The binder, an antibody Fv, covered a mostly helical surface of a protein adenylyltransferase, where acidic and hydrophobic side chains lie beside a short loop. All structures and binding outcomes here were computational estimates, and none was measured.

Target sequence: MVENSPVAPSRDTIQFMAILRQNLPEISRKYKVSYLGIFGSYVRGEQGPESDLDILVEFEEAPGFFEYIQLEDYLSEILGVKVDLVMKSALKPAIGKHILEEVVAV

Starting Fv: VH: QVQLVQSGAEVKKPGASVKVSCKAFGYTFDIYHIHWVRQAPGQGLEWVGWIKPSSGNTNYAQKFQGRVTMTRDTSISTAYMELSRLRSDDTAVYYCARFSWVLLALDIWGQGTMVTVSS VL: DIQMTQSPSSVSASVGDRVTIACRASESIGDELNWYQQRPGKAPQLLIYAASTLQSGVPSRFSGSGSGTDFTLTINSLQPEDFATYYCQQMSNNVITFGGGTKLEIK

In silico complex, binder last:
Amino acid sequence: MVENSPVAPSRDTIQFMAILRQNLPEISRKYKVSYLGIFGSYVRGEQGPESDLDILVEFEEAPGFFEYIQLEDYLSEILGVKVDLVMKSALKPAIGKHILEEVVAV
Amino acid sequence: QVQLVQSGAEVKKPGASVKVSCKAFGYTFDIYHIHWVRQAPGQGLEWVGWIKPSSGNTNYAQKFQGRVTMTRDTSISTAYMELSRLRSDDTAVYYCARFSWVLLALDIWGQGTMVTVSS
Amino acid sequence: DIQMTQSPSSVSASVGDRVTIACRASESIGDELNWYQQRPGKAPQLLIYAASTLQSGVPSRFSGSGSGTDFTLTINSLQPEDFATYYCQQMSNNVITFGGGTKLEIK
């Protein structure tokens, strides 16, 4: 991983965080989410017009396939951007280390 | 302004195919499902299926399985529904509608496309 | 698939009347029930979602109630523009089902 991130989080990222925090109680209750965080290009300030918003998630208990897709679609709608929802448990160790070093917890 | 604008009326013979378009304006096309709903003259609303524009994934009502194909072109924010092997009882107005995950409802509807199937 | 039954299939009423339209689901759907209004020659429009929540711009004379299997749409003090067909709708397992519709006609 590149140690020297070149850019601070964007204004869009600050707005995404605010929306997520406002909705976190409902998200946690309905989808049994124990953790949400933003990572990737939006955190590094490297996003383009077509960039997905990467969101790291943990669950109290593993969701079904349908519930996972519903959460991803719901998040995309409230944030107004395509969300790429990533389970912490699905991270490979090397890639996971880099993601965990940059992720901003909701 | 958020809206869905559909292609114009079609007249087809039995056995032909029809492709209806639905162009989205004023919102991020990729993040909402597009549903298709039809209405035969004097009848109620009948769900045909949906497409997820970002992936192209679809789900069709059992009645239409094997005859309907839903596609999209995200570069022009347009969804398509193609119905093949047309029969006279496929005569209907075909609507596209946007599904809101926040409301869990079809919140924006196209104006409808009349498809007439006659000998 | 869940079946949705609307009653009555049609109703005649006068301006100023109160009208109630029923919708029944074949199994419990919680409060995930929507109502649409379709004026003659027009596309349907979302009227009520989550059984009782009015969509933006919908007059307060409309109300929805119910949960589980039995739902109602009520129009208080009917206006000329309310003469339309009303549909209930649910979604379960990514499949949408509409009720058969209730046509509200002027007496």

Binder residues are marked HC (heavy chain) or LC (light chain) and numbered sequentially along each chain. Unmarked residues belong to the target. Each variant was built on, and compared with, the incumbent, meaning the best design up to that point.

## Variant 1: HC Ser54

HC p.Ser54Phe, in CDR-H2, gave a predicted loss, and the starting design remained the incumbent. A small hydroxyl side chain became a bulky aromatic one, but neither design could be placed reliably on the target, so contacts offered no explanation.

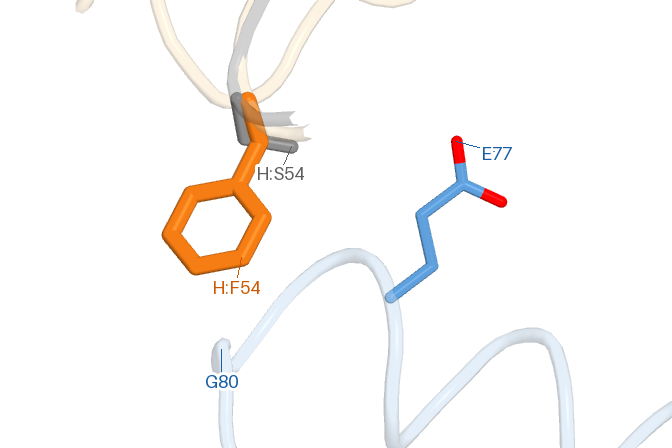
HC p.Ser54Phe near Glu77 and Gly80, with the old binder laid onto the new pose (old side chain gray, new one orange, target residues blue). Dashes in these pictures mark polar contacts in a single prediction; some don't hold up in repeat predictions, and the text doesn't count them.

## Variant 2: HC Trp101

With HC p.Trp101Ala, in CDR-H3, the modelled interface improved greatly, and this variant became the incumbent. The previously uncertain binding mode was now well defined: HC Ala101 rested against Asp73, and its backbone hydrogen-bonded to Glu77. The large indole had probably kept the loop from approaching the helix.

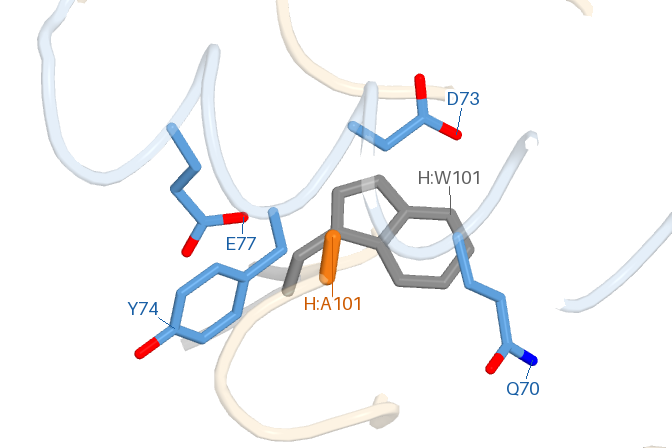
HC p.Trp101Ala with Gln70, Asp73, Tyr74 and Glu77.

## Variant 3: HC Ser100

A large predicted loss followed HC p.Ser100Asn, in CDR-H3. The serine had hydrogen-bonded to Glu77, whereas the asparagine variant had no dependable placement. An amide can also donate hydrogen bonds, so its greater size or different geometry may have been the obstacle.

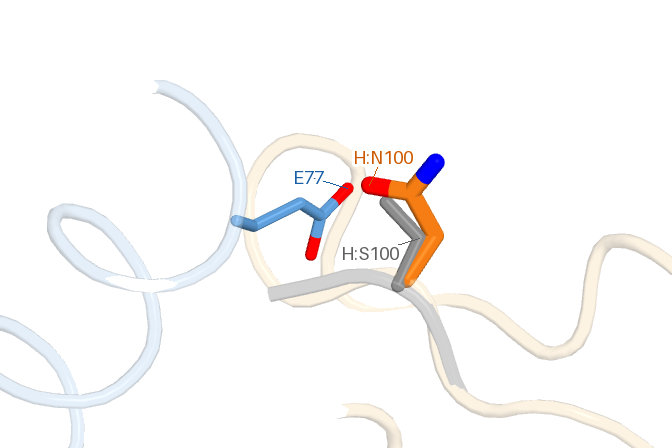
HC p.Ser100Asn beside Glu77, with the variant laid onto the earlier pose.

## Variant 4: HC Ser54 and Val102

Pairing HC p.Ser54Leu with HC p.Val102Leu made the modelled interface deteriorate sharply. In the incumbent, HC Ser54 lay against Lys82, while HC Val102 in CDR-H3 touched Tyr74 and Glu77 and formed a backbone hydrogen bond to the latter. With two larger side chains, the binding mode became uncertain. Crowding was plausible at either site.

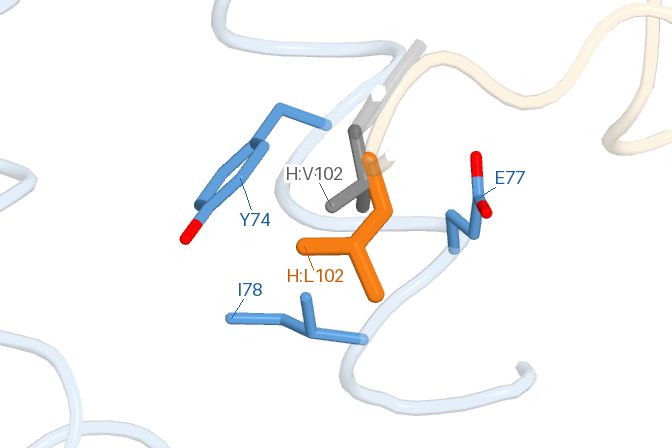
HC p.Val102Leu with Tyr74, Glu77 and Ile78.

## Variant 5: HC Ser100

HC p.Ser100Ala produced a large predicted loss. Removing the hydroxyl removed the hydrogen bond to Glu77, which the alanine only grazed. Since both alanine and asparagine fared badly, the position appeared to need a side chain that was both compact and able to donate a hydrogen bond.

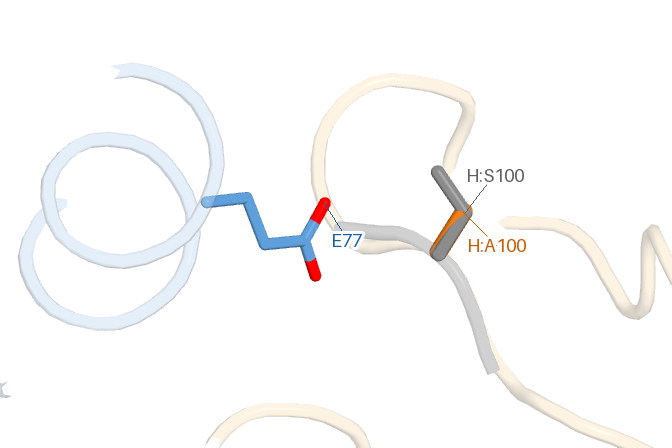
HC p.Ser100Ala next to Glu77.

## Variant 6: HC His33

HC p.His33Asn, in CDR-H1, left the prediction essentially unchanged, and the incumbent stayed. Histidine and asparagine each hydrogen-bonded to Asp73, suggesting that the amide could stand in for the imidazole as a partner to this carboxylate.

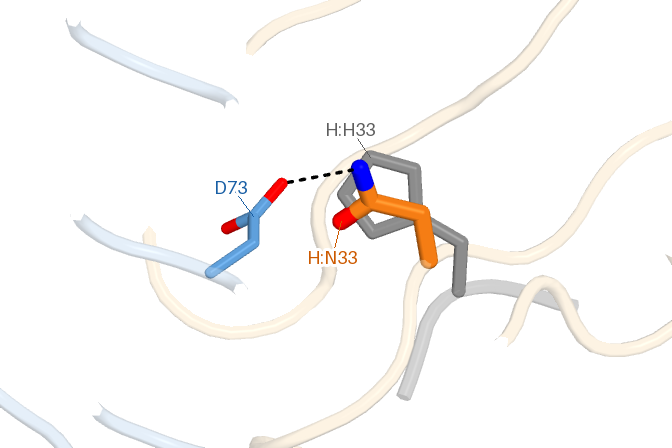
HC p.His33Asn beside Asp73.

## Variant 7: HC Tyr32 and Ser100

Together, HC p.Tyr32Gln and HC p.Ser100Asn brought a large predicted loss. Both original residues had engaged Glu77, the CDR-H1 tyrosine by packing and the serine by a hydrogen bond, and the variant could not be positioned with confidence. The asparagine had been very damaging alone, so the glutamine's share was unknown.

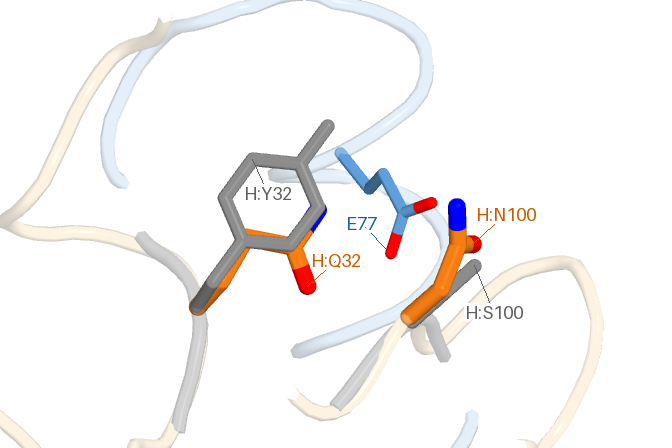
HC p.Tyr32Gln and HC p.Ser100Asn around Glu77, with the variant superposed on the earlier pose.

## Variant 8: HC Ser54 and Val102

When HC p.Ser54Thr accompanied HC p.Val102Leu, the modelled interface deteriorated severely. Yet the threonine still met Lys82, and the leucine kept the valine's contacts with Tyr74 and Glu77, including the backbone hydrogen bond. HC His33 even added packing against Asp73, and HC Lys52 gained a salt bridge to Glu72. These contacts did not account for the loss, and neither substitution was tested alone.

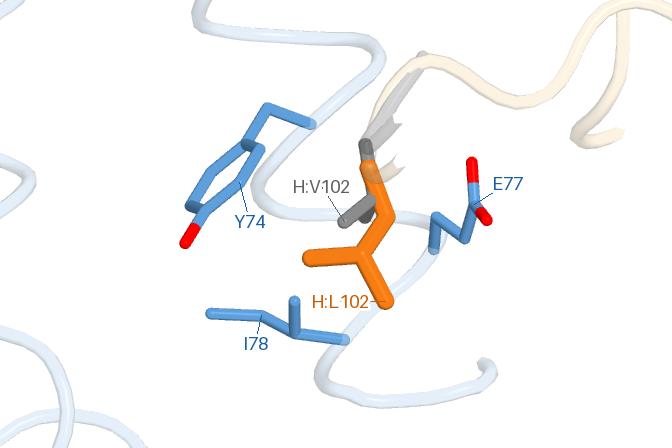
HC p.Val102Leu alongside Tyr74, Glu77 and Ile78.

## Variant 9: HC Ala101 and Val102

HC p.Ala101Lys with HC p.Val102Asn resulted in a large predicted loss. The small nonpolar pair had covered Asp73, Tyr74 and Glu77, with both backbones bonded to Glu77, but the variant lacked a credible binding mode. Although lysine might seem suited to an acidic surface, added length or polarity may have disrupted the close fit.

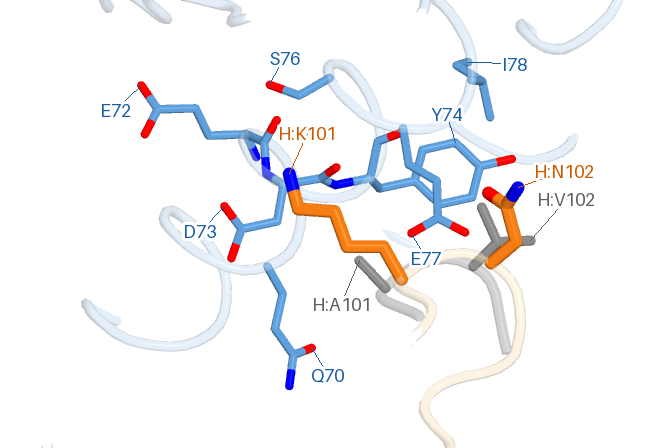
HC p.Ala101Lys and HC p.Val102Asn near Asp73, Tyr74 and Glu77, with the variant laid onto the earlier pose.

## Variant 10: HC Asn57

HC p.Asn57Leu, in CDR-H2, yielded a predicted gain and was carried forward. The asparagine had made no consistent target contact, whereas leucine reached Phe65 and Ile69, probably burying hydrophobic surface. Elsewhere, HC Trp50 gained contact with Phe66, HC His33 packed against Asp73, and HC Lys52 formed a salt bridge with Glu72. LC Asn93 lost its contact with Phe66.

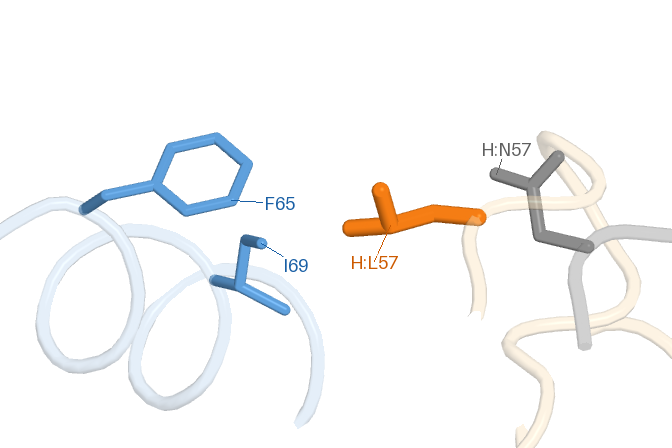
HC p.Asn57Leu with Phe65 and Ile69.

## Variant 11: HC Ile31

After HC p.Ile31Thr, in CDR-H1, the modelled interface deteriorated. Isoleucine had spanned Ser76, Gly80 and Val81, where the helix gives way to the loop. The shorter, more polar threonine kept Ser76 and Val81 but missed Gly80, and likely covered this corner less well.

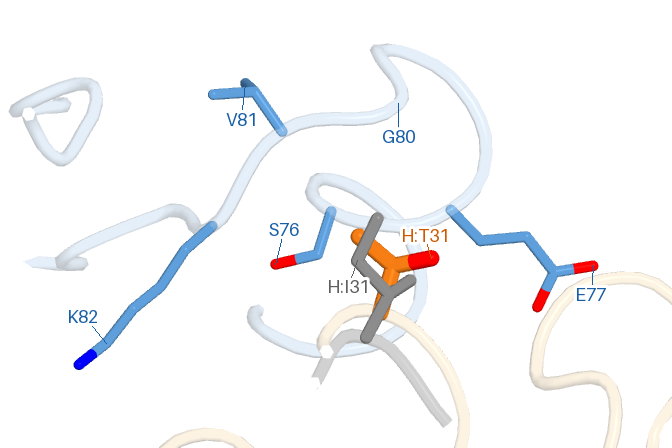
HC p.Ile31Thr near Ser76, Gly80 and Val81.

## Variant 12: HC His33

HC p.His33Val made little difference to the prediction and was not kept. Histidine had both packed against and hydrogen-bonded to Asp73, which valine scarcely reached, while HC Lys52 picked up a contact with Ile69. The hydrogen bond therefore seemed dispensable, or its loss was offset.

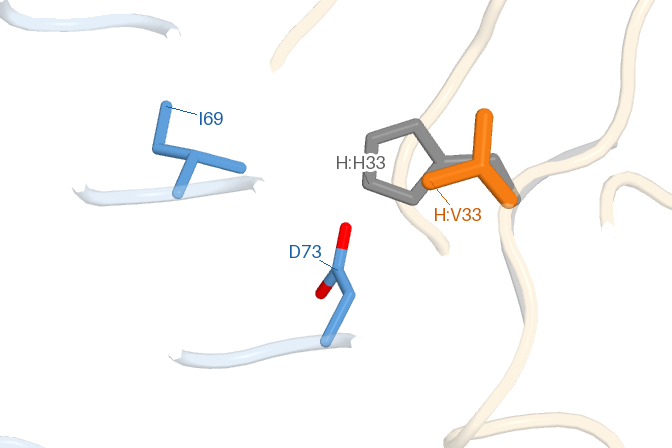
HC p.His33Val with Ile69 and Asp73.

## Variant 13: HC His33 and LC Asn94

Combining HC p.His33Asn with LC p.Asn94Met improved the modelled interface, and both entered the incumbent. HC Asn33 kept the hydrogen bond to Asp73 without the histidine's packing. In CDR-L3, LC Asn94 had touched only Phe66, but methionine extended to Ile69 and Gln70 as well, and LC Asn93 regained Phe66. The flexible, nonpolar methionine was a plausible source of the gain, given the neutral result of variant 6, but it was never tested alone.

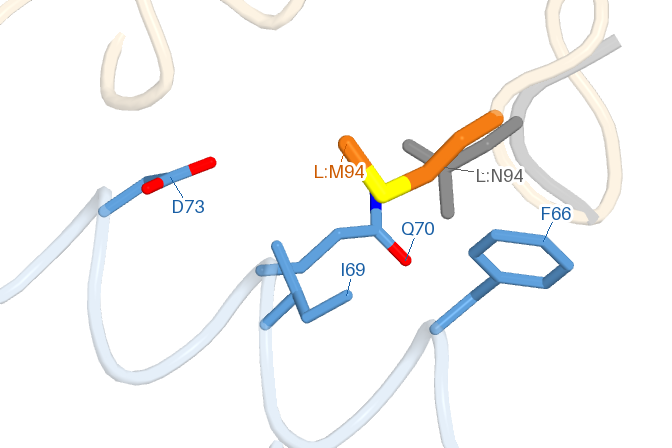
LC p.Asn94Met with Phe66, Ile69, Gln70 and Asp73.

## Variant 14: HC Tyr32

HC p.Tyr32Pro led to a predicted loss. The tyrosine had lain against Glu77, while proline made no lasting contact with the target. Losing that packing was a likely cause, though proline may also have constrained the CDR-H1 backbone.

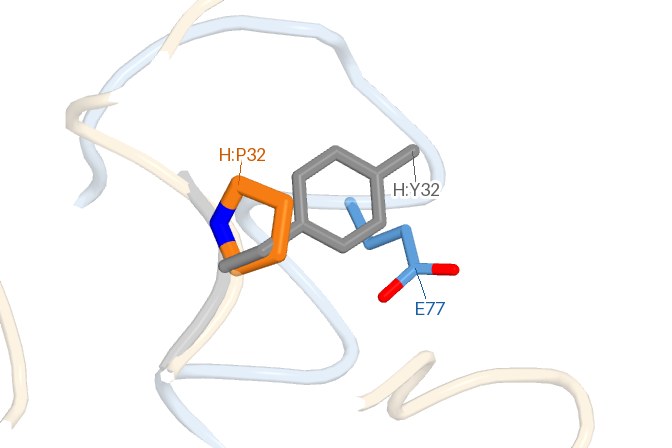
HC p.Tyr32Pro beside Glu77.

## Variant 15: HC Ile31 and LC Met94

With HC p.Ile31Tyr and LC p.Met94Asn, the modelled interface deteriorated greatly. The tyrosine retained Gly80 and Val81, hydrogen-bonded to the Gly80 backbone and reached Lys82, but gave up the isoleucine's contacts with Ser76 and Glu77. LC Asn94 kept Phe66 while losing Ile69 and Gln70. LC Asn93 also left Phe66, and HC Leu104 gained Gln70. The lost packing apparently outweighed the new contacts, although the two substitutions could not be separated.

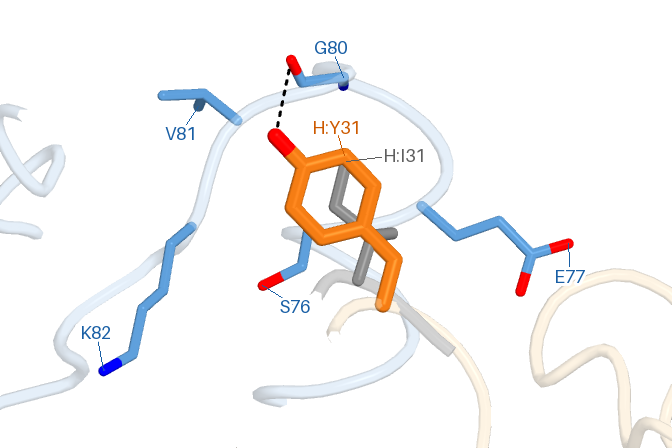
HC p.Ile31Tyr with Ser76, Glu77, Gly80, Val81 and Lys82.

## The final design and the target's preferences

Variant 13 ranked highest overall, with a large predicted gain over the start and a confidently modelled interface. It carried HC p.His33Asn, HC p.Asn57Leu, HC p.Trp101Ala and LC p.Asn94Met.

Final Fv: VH: QVQLVQSGAEVKKPGASVKVSCKAFGYTFDIYNIHWVRQAPGQGLEWVGWIKPSSGLTNYAQKFQGRVTMTRDTSISTAYMELSRLRSDDTAVYYCARFSAVLLALDIWGQGTMVTVSS VL: DIQMTQSPSSVSASVGDRVTIACRASESIGDELNWYQQRPGKAPQLLIYAASTLQSGVPSRFSGSGSGTDFTLTINSLQPEDFATYYCQQMSNMVITFGGGTKLEIK

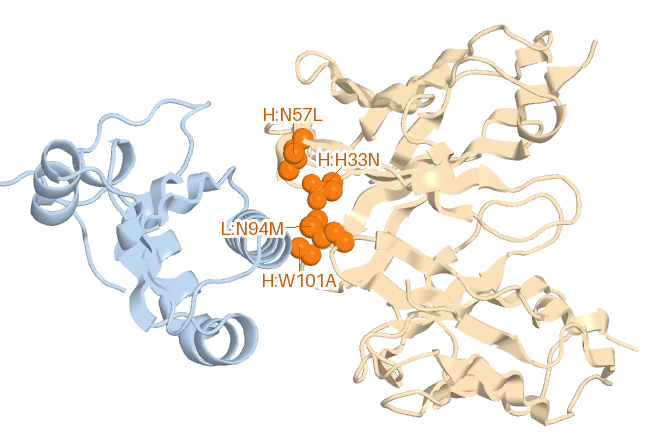
The final complex, with the target pale blue, the binder pale orange and side chains that differ from the start as orange spheres.

The predictions favored a compact CDR-H3 gathered around Glu77: a serine hydroxyl at HC 100, then alanine and valine at HC 101 and 102, whose backbones supplied further hydrogen bonds. HC Tyr32 packed against the same glutamate.

On either side, they favored nonpolar coverage. HC Leu57 and, less certainly, LC Met94 suited the patch formed by Phe65, Phe66 and Ile69, alongside HC Trp50, while HC Ile31 suited the end of the helix. HC Lys52 paired with Glu72 and Asp73, though it was never varied, and HC Ser54 met Lys82. HC 33 was permissive, accepting histidine, asparagine or valine.

The changes to avoid, by these predictions, were tryptophan's bulk at HC 101, alanine or asparagine at HC 100, threonine at HC 31, proline at HC 32 and phenylalanine at HC 54, the last judged without a reliable structure. Replacing HC Val102 also coincided with large predicted losses, though always alongside another substitution.